# Nanobody variants against a peptidase C39 domain-containing protein

Target, a peptidase C39 domain-containing protein: MWIKYNANPVANRVEDCAIRAVAVALDISWEYAFDLIAKNAKEMGNVMHSNAVFGSVLRQHGFKRFIVPNSCPDCYSLIDFCMDNPEGVYVVGLDSHVVAVIDGNYIDTWDSGNEIPIYYWKEIENGI

Starting nanobody, numbered sequentially along the chain: EVQLVESGGGVVQPGRSLRLSCAASGFLFSRRTMSWVRQAPGKGLEWIGDINRFGYTEYNPSLKSLVTISRDDSTNTLYLQMNSLRAEDTAIYYCAKRRRVLPGEYGLWGKGTLVTVSS

The predicted pose of the binder on its target:
């Protein structure tokens, strides 16, 4: 289910989707998510929106990355992903966008439900 | 069954410190964001702060310098340290388990513990 939410306290029309997704997934403020990602970006010599950079923050907090093999016309949508994954915390990579998913709900500033996942990070807990 | 039981309340003099505890059972305490909320007599609920599963805290800006939230996952216990107590801090203090989906949603509340600050 779509839950409309913008973790960014200032504006929602900037390219901050990775910061927003990390903030939601780790249950921290946008500002603190920014700080975590920026620290790793500086250490890695890379930009903050790089998959390697924000992904390293997620890895440090117990997430593991998986590939979603998708092909159209049998596209597997974000809605389908949420229906198949009714429990857990994820950060899902879409074409040029990243969104947090919690317990089968995608948390985004717009209804991204028809977008196509290409990878996801899953929080690995005791018992997956 | 899921339970939250607060303790440590009572009557204290202004300027003193007090530490409240919240014993949790029936759920994976270490995996959940926990909150402290208070209600002064005749007032609405006031959020004090949160502590998430990674130990990150966030506080009500008006209380930030007066309170500290901590957790002990080995004993399933949430703590609230309050310093420099004032008469306006008189309230029932509740711990709460946040629902996982969104900030600010609570799925379970404790019964509360009364703190009275009077000289």
């Amino acid at each position: 289910m779509w839950i409309k939410y913008n973790a960014n306290p200032v504006a929602n029309r900037v390219e901050d989707c990775a910061i927003r997704a990390v903030a939601v997934a780790l249950d921290i403020s946008w500002e603190y998510a920014f700080d975590l990602i920026a620290k790793n970006a500086k250490e890695m010599g890379n930009v903050m929106h790089s998959n390697a950079v924000f992904g390293s923050v997620l890895r440090q907090h117990g997430f593991k990355r998986f590939i979603v093999p998708n092909s159209c016309p049998d596209c597997y949508s974000l809605i389908d992903f949420c229906m198949d994954n009714p429990e857990g915390v994820y950060v899902v990579g879409l074409d040029s966008h990243v969104v947090a998913v919690i317990d089968g709900n995608y948390i985004d500033t717009w209804d991204s439900g028809n977008e196509i996942p290409i990878y996801y990070w899953k929080e690995i807990e005791n018992g997956i | 069954e899921v339970q939250l039981v607060e303790s440590g309340g009572g009557v204290v003099q202004p300027g003193r410190s007090l530490r409240l505890s919240c014993a949790a059972s029936g759920f994976l305490f270490s995996r959940r964001t926990m909150s402290w909320v208070r209600q002064a007599p005749g007032k609405g609920l006031e959020w004090i702060g949160d502590i998430n599963r990674f130990g990150y805290t966030e506080y009500n800006p008006s209380l930030k310098s007066l309170v500290t939230i901590s957790r002990d996952d080995s004993t399933n216990t949430l703590y609230l340290q309050m310093n420099s107590l004032r008469a306006e801090d008189t309230a029932i203090y509740y711990c709460a388990k946040r629902r996982r989906v969104l900030p600010g949603e609570y799925g379970l509340w404790g019964k509360g513990t009364l703190v009275t600050v009077s000289s």

All structures and binding effects here come from computation, not measurement.

Candidate 1. Introducing Y56→T into the binder decreases its predicted affinity for the target. In CDR2 of the parent, the best design so far, Y56 lies against target I28, Y32 and H61 and hydrogen-bonds to H61. The variant has no reliable modelled pose, but threonine is plausibly too short to cover this patch.

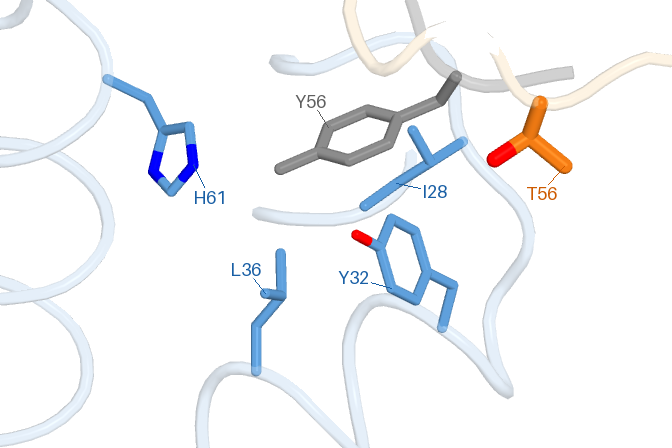
Y56→T, with the old side chain in gray, the new one in orange, and target I28, Y32, L36 and H61 in blue. In every panel, a dashed line is a polar contact in that particular model; the text counts only contacts that most of the models share.

Candidate 2. Against the parent, the L28→T variant wins on predicted affinity. Neither side chain at this CDR1 position keeps a steady contact with the target, so the contacts do not explain the gain. T28 is carried forward.

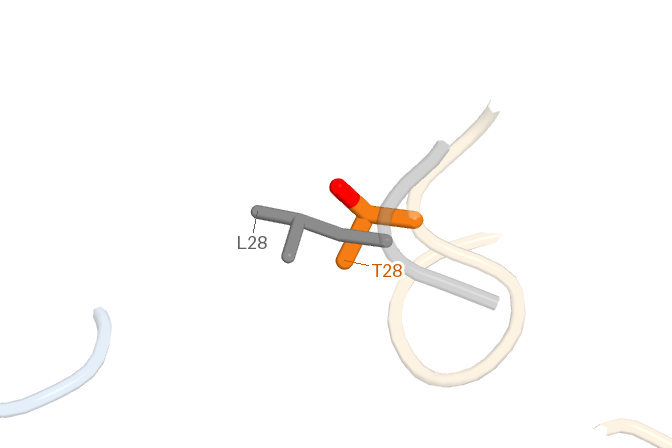
L28→T, with no target residue near enough to draw.

Candidate 3. Predicted binding after N52→I is far worse than that of the parent. N52 in CDR2 hydrogen-bonds to the target backbone at L26 and D27. An isoleucine side chain cannot form such bonds, which may be why the variant cannot be placed with confidence.

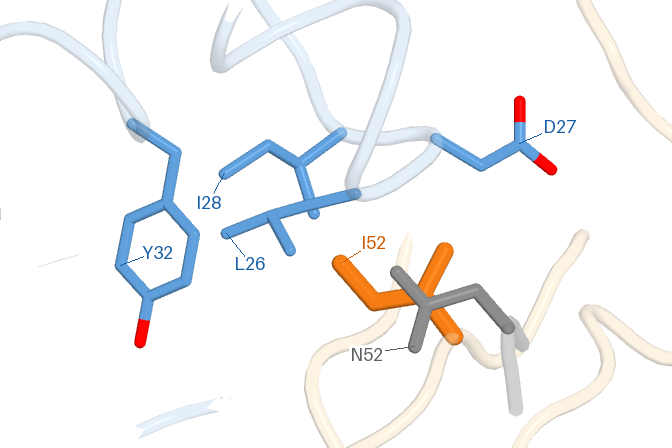
N52→I beside target L26, D27, I28 and Y32.

Candidate 4. The computed effect of R53→K on binding is strongly detrimental. R53 in CDR2 both hydrogen-bonds to the backbone of target A25 and forms a salt bridge with target E123. Lysine keeps only the salt bridge, and binder R31 loses its own bridge to E123. Charge alone appears insufficient: arginine's broad guanidinium group can serve both partners at once.

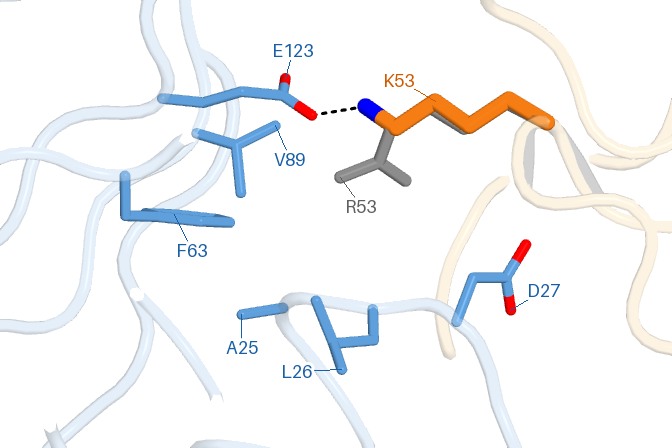
R53→K with target A25, F63, V89 and E123.

Candidate 5. Introducing R53→N sharply lowers predicted affinity and leaves the binding mode uncertain. Asparagine is polar, but it is uncharged and probably too short to link target A25 and E123 as arginine does.

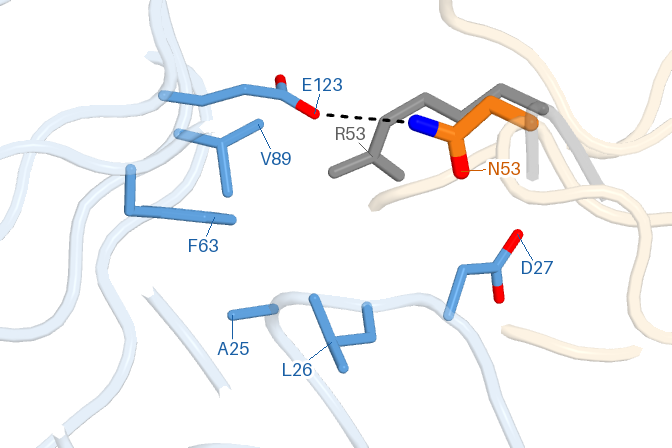
R53→N near target A25, L26, D27 and E123.

Candidate 6. Against the parent, the Y56→L variant comes out ahead on modelled affinity. Leucine still rests on target I28 and Y32 but gives up H61. Nearby, binder E58 gains packing against target S29 and hydrogen bonds to its backbone and side chain, while binder N52 loses its bond to the target D27 backbone. Leucine may preserve more nonpolar contact than threonine could while letting CDR2 settle toward S29. L56 joins T28 in the parent.

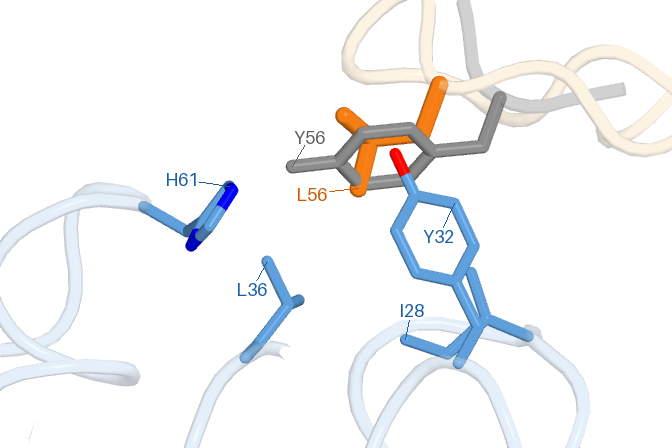
Y56→L beside target I28, Y32, L36 and H61.

Candidate 7. Binding after R53→W is expected to be much weaker than the parent's, and no dependable pose emerges. Tryptophan cannot replace the salt bridge to target E123, and its rigid ring may fit poorly where arginine reaches the target A25 backbone.

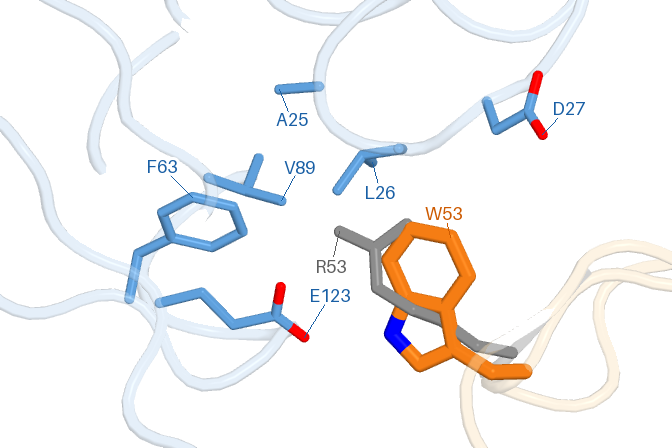
R53→W laid onto the parent's pose, with target A25, F63, V89 and E123.

Candidate 8. The predicted effect of L56→R + E58→D + L102→F is highly unfavorable. In the parent, L56 contacts target I28 and Y32, E58 engages target S29 and Y32, and L102 in CDR3 just grazes target I3. The variant's placement is unresolved. A charge on the nonpolar patch or a shorter reach toward S29 could be responsible, but this candidate isolates no single replacement.

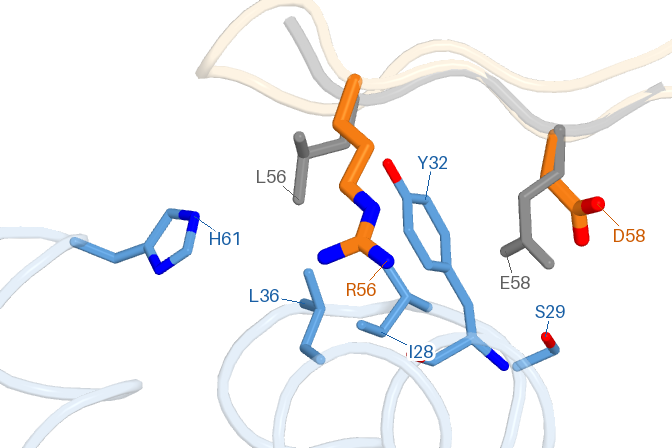
L56→R + E58→D laid onto the parent's pose, with target I28, S29, Y32 and H61.

Candidate 9. Introducing F54→L reduces computed affinity. F54 in CDR2 sits against target L26 and H61, whereas leucine meets target I28 in a shifted pose. Binder T28 gains a hydrogen bond to target E125, and binder R31 trades packing against E125 for contacts with target E123 and I124. Binder T33 no longer packs against target D27, and binder N52 loses its bond to the L26 backbone. A flat ring at position 54 may help keep the loops in register.

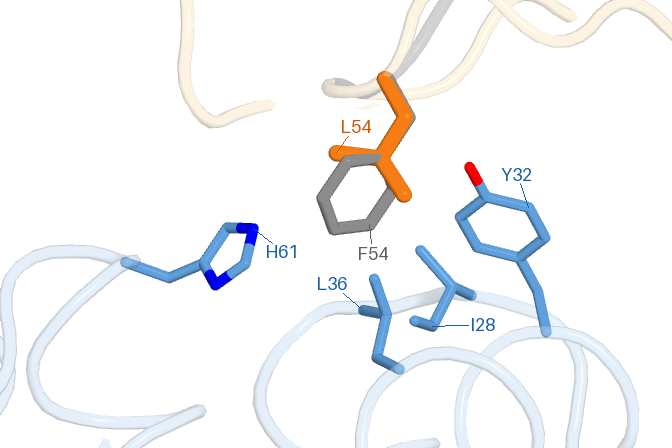
F54→L with the parent laid onto the new pose, showing target I28, Y32, L36 and H61.

Candidate 10. Against the parent, the L102→F variant roughly ties on predicted affinity. Phenylalanine makes fuller contact with target I3, which leucine only brushes, yet this brings no clear benefit. The parent keeps L102.

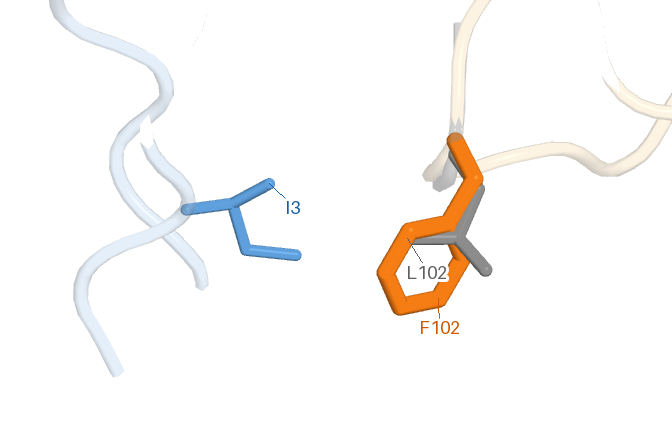
L102→F next to target I3.

Candidate 11. Modelled binding after R53→M is far poorer than the parent's, with no trustworthy pose. Methionine is long and flexible but offers neither a charge for target E123 nor a hydrogen-bond donor for target A25, suggesting that length alone is also insufficient.

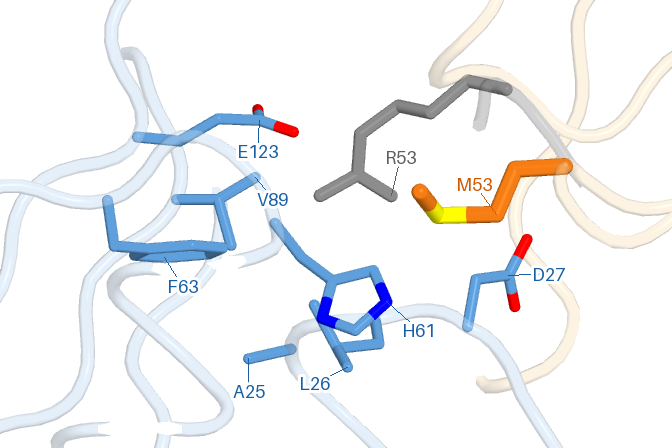
R53→M among target A25, H61, F63, V89 and E123.

Candidate 12. The effect of R53→I + E58→D + L102→I on predicted binding is severely detrimental. The parent's residues meet target A25 and E123, S29 and Y32, and (faintly) I3, respectively; the variant cannot be positioned reliably. Losing R53 could be enough, given the single replacements there, though the other two changes may contribute.

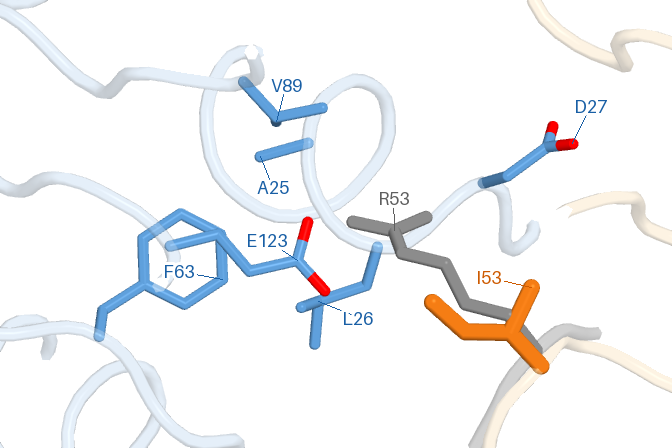
R53→I overlaid on the parent's pose, with target A25, F63, V89 and E123.

Candidate 13. Introducing F54→H + R98→K + L102→F leaves predicted affinity about the same. H54 loses target L26 but stays against H61 and hydrogen-bonds to its backbone and to target E123. In CDR3, K98 preserves the salt bridge to target D27, and F102 leans on target I3. Binder N52 and V101 gain packing with target I28 and I3, respectively, while binder R31 loses its packing with target E125. Gains and losses may cancel, and the parent is retained.

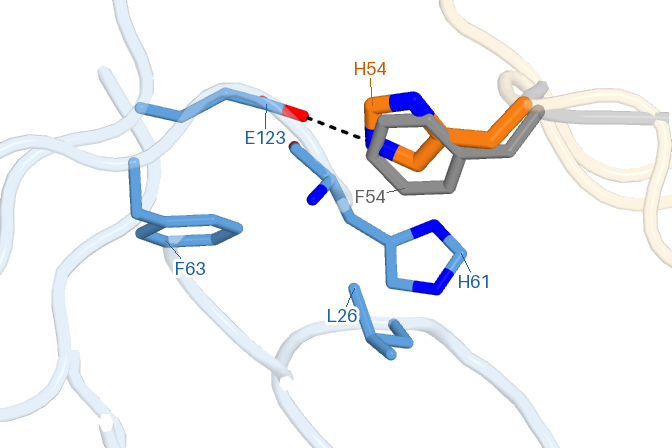
F54→H with target L26, H61, F63 and E123.

Candidate 14. Against the parent, the E58→S variant loses heavily on computed affinity, and its pose is uncertain. Serine can hydrogen-bond, but it probably lacks the reach that lets glutamate bond twice to target S29 while lying along Y32.

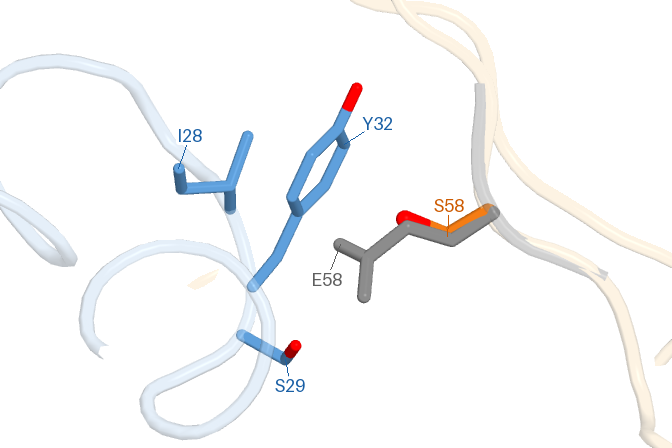
E58→S laid onto the parent's pose, with target I28, S29 and Y32.

Candidate 15. Predicted binding after R31→H + F54→Q + V101→N is worse than that of the parent. In CDR1, H31 still touches target E125, but a hydrogen bond replaces the salt bridge. Q54 keeps target H61, loses L26 and hydrogen-bonds to E123. In CDR3, V101 fits against target D103 and N105, whereas N101 only skims target I3, I102, N105 and I107. Lost charge pairing and looser packing are both plausible causes and cannot be separated here.

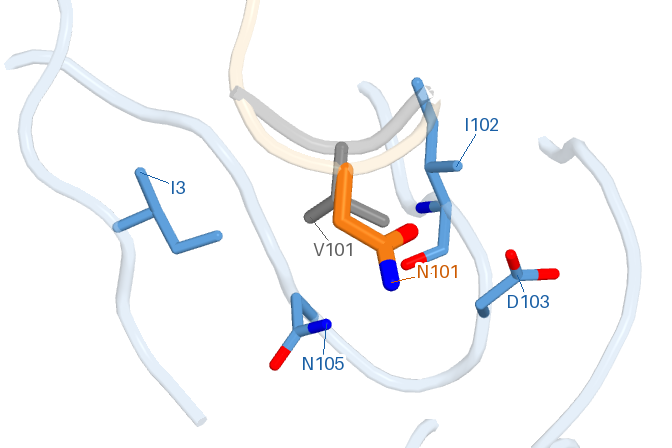
V101→N near target I3, I102, D103 and N105.

Candidate 16. The modelled effect of E58→Y on binding is very unfavorable, and no convincing pose results. A bulky, neutral ring probably cannot reproduce the carboxylate's hydrogen bonds to the backbone and side chain of target S29.

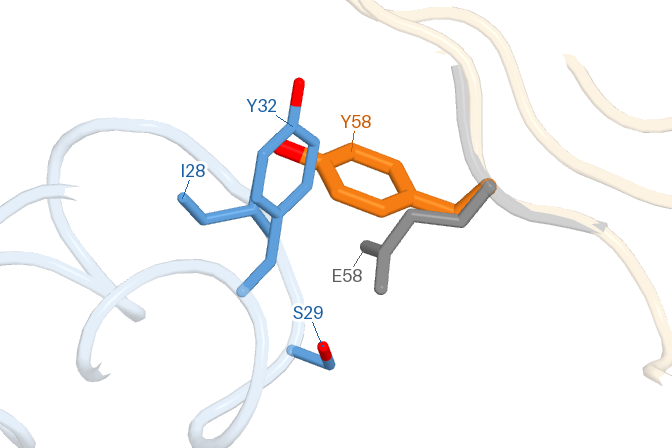
E58→Y overlaid on the parent's pose, with target I28, S29 and Y32.

Candidate 17. Introducing R99→H + L102→F + E105→S into CDR3 increases predicted affinity. F102 turns a glancing contact with target I3 into packing, while binder positions 99 and 105 have no stable target contact before or after. Since L102→F alone ties, the gain seems to need at least one of the other replacements, for reasons the contacts do not reveal. All three are kept.

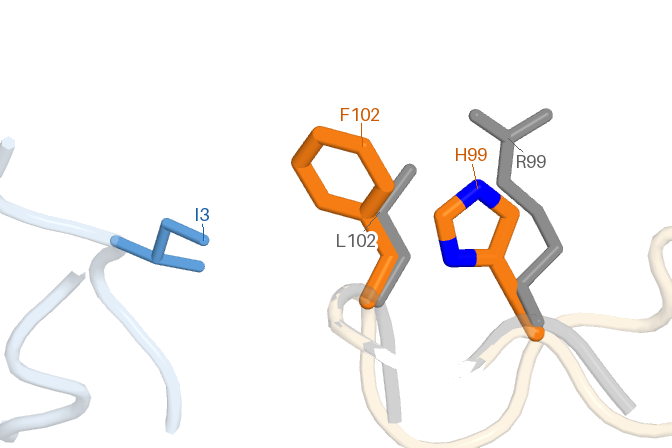
R99→H + L102→F with target I3.

The best design overall is candidate 17, which carries L28→T + Y56→L + R99→H + L102→F + E105→S. It has a confidently modelled interface and is predicted to bind far better than the starting nanobody.

Final sequence: EVQLVESGGGVVQPGRSLRLSCAASGFTFSRRTMSWVRQAPGKGLEWIGDINRFGLTEYNPSLKSLVTISRDDSTNTLYLQMNSLRAEDTAIYYCAKRHRVFPGSYGLWGKGTLVTVSS

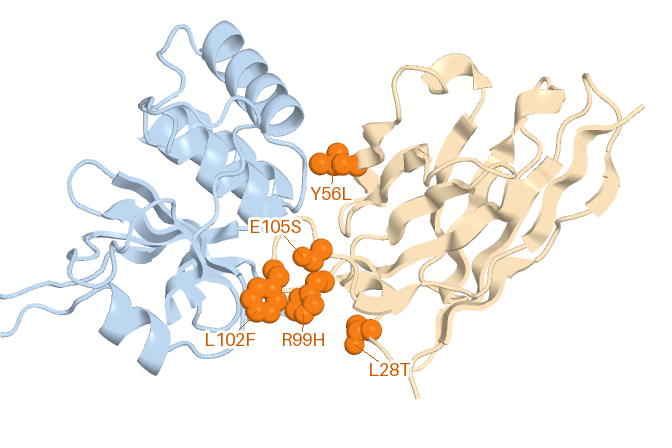
The whole final complex, with the target in pale blue, the binder in pale orange, and side chains that differ from the start as orange spheres.

The predictions favor a binder whose CDR2 closely matches target A25 through Y32, together with H61 and E123. They call for arginine at binder position 53 to link A25 and E123, asparagine at 52 for the target backbone, and glutamate at 58 for S29. Position 54 appears to prefer a ring against target H61, and at 56 leucine beside target Y32 does better than tyrosine, which in turn beats threonine.

Around this core, the favored design meets the target's acidic residues: binder R31 pairs with E123 and E125, T33 and R98 with D27, and R100 with D103. Binder V101, F102 and P103 add nonpolar contacts with target N105, I3 and Y5, respectively, although most of these outer positions are not tested singly. The predictions argue most strongly against replacing binder R53, even with lysine, putting a nonpolar residue such as isoleucine at 52, or exchanging E58 for a short or bulky neutral side chain.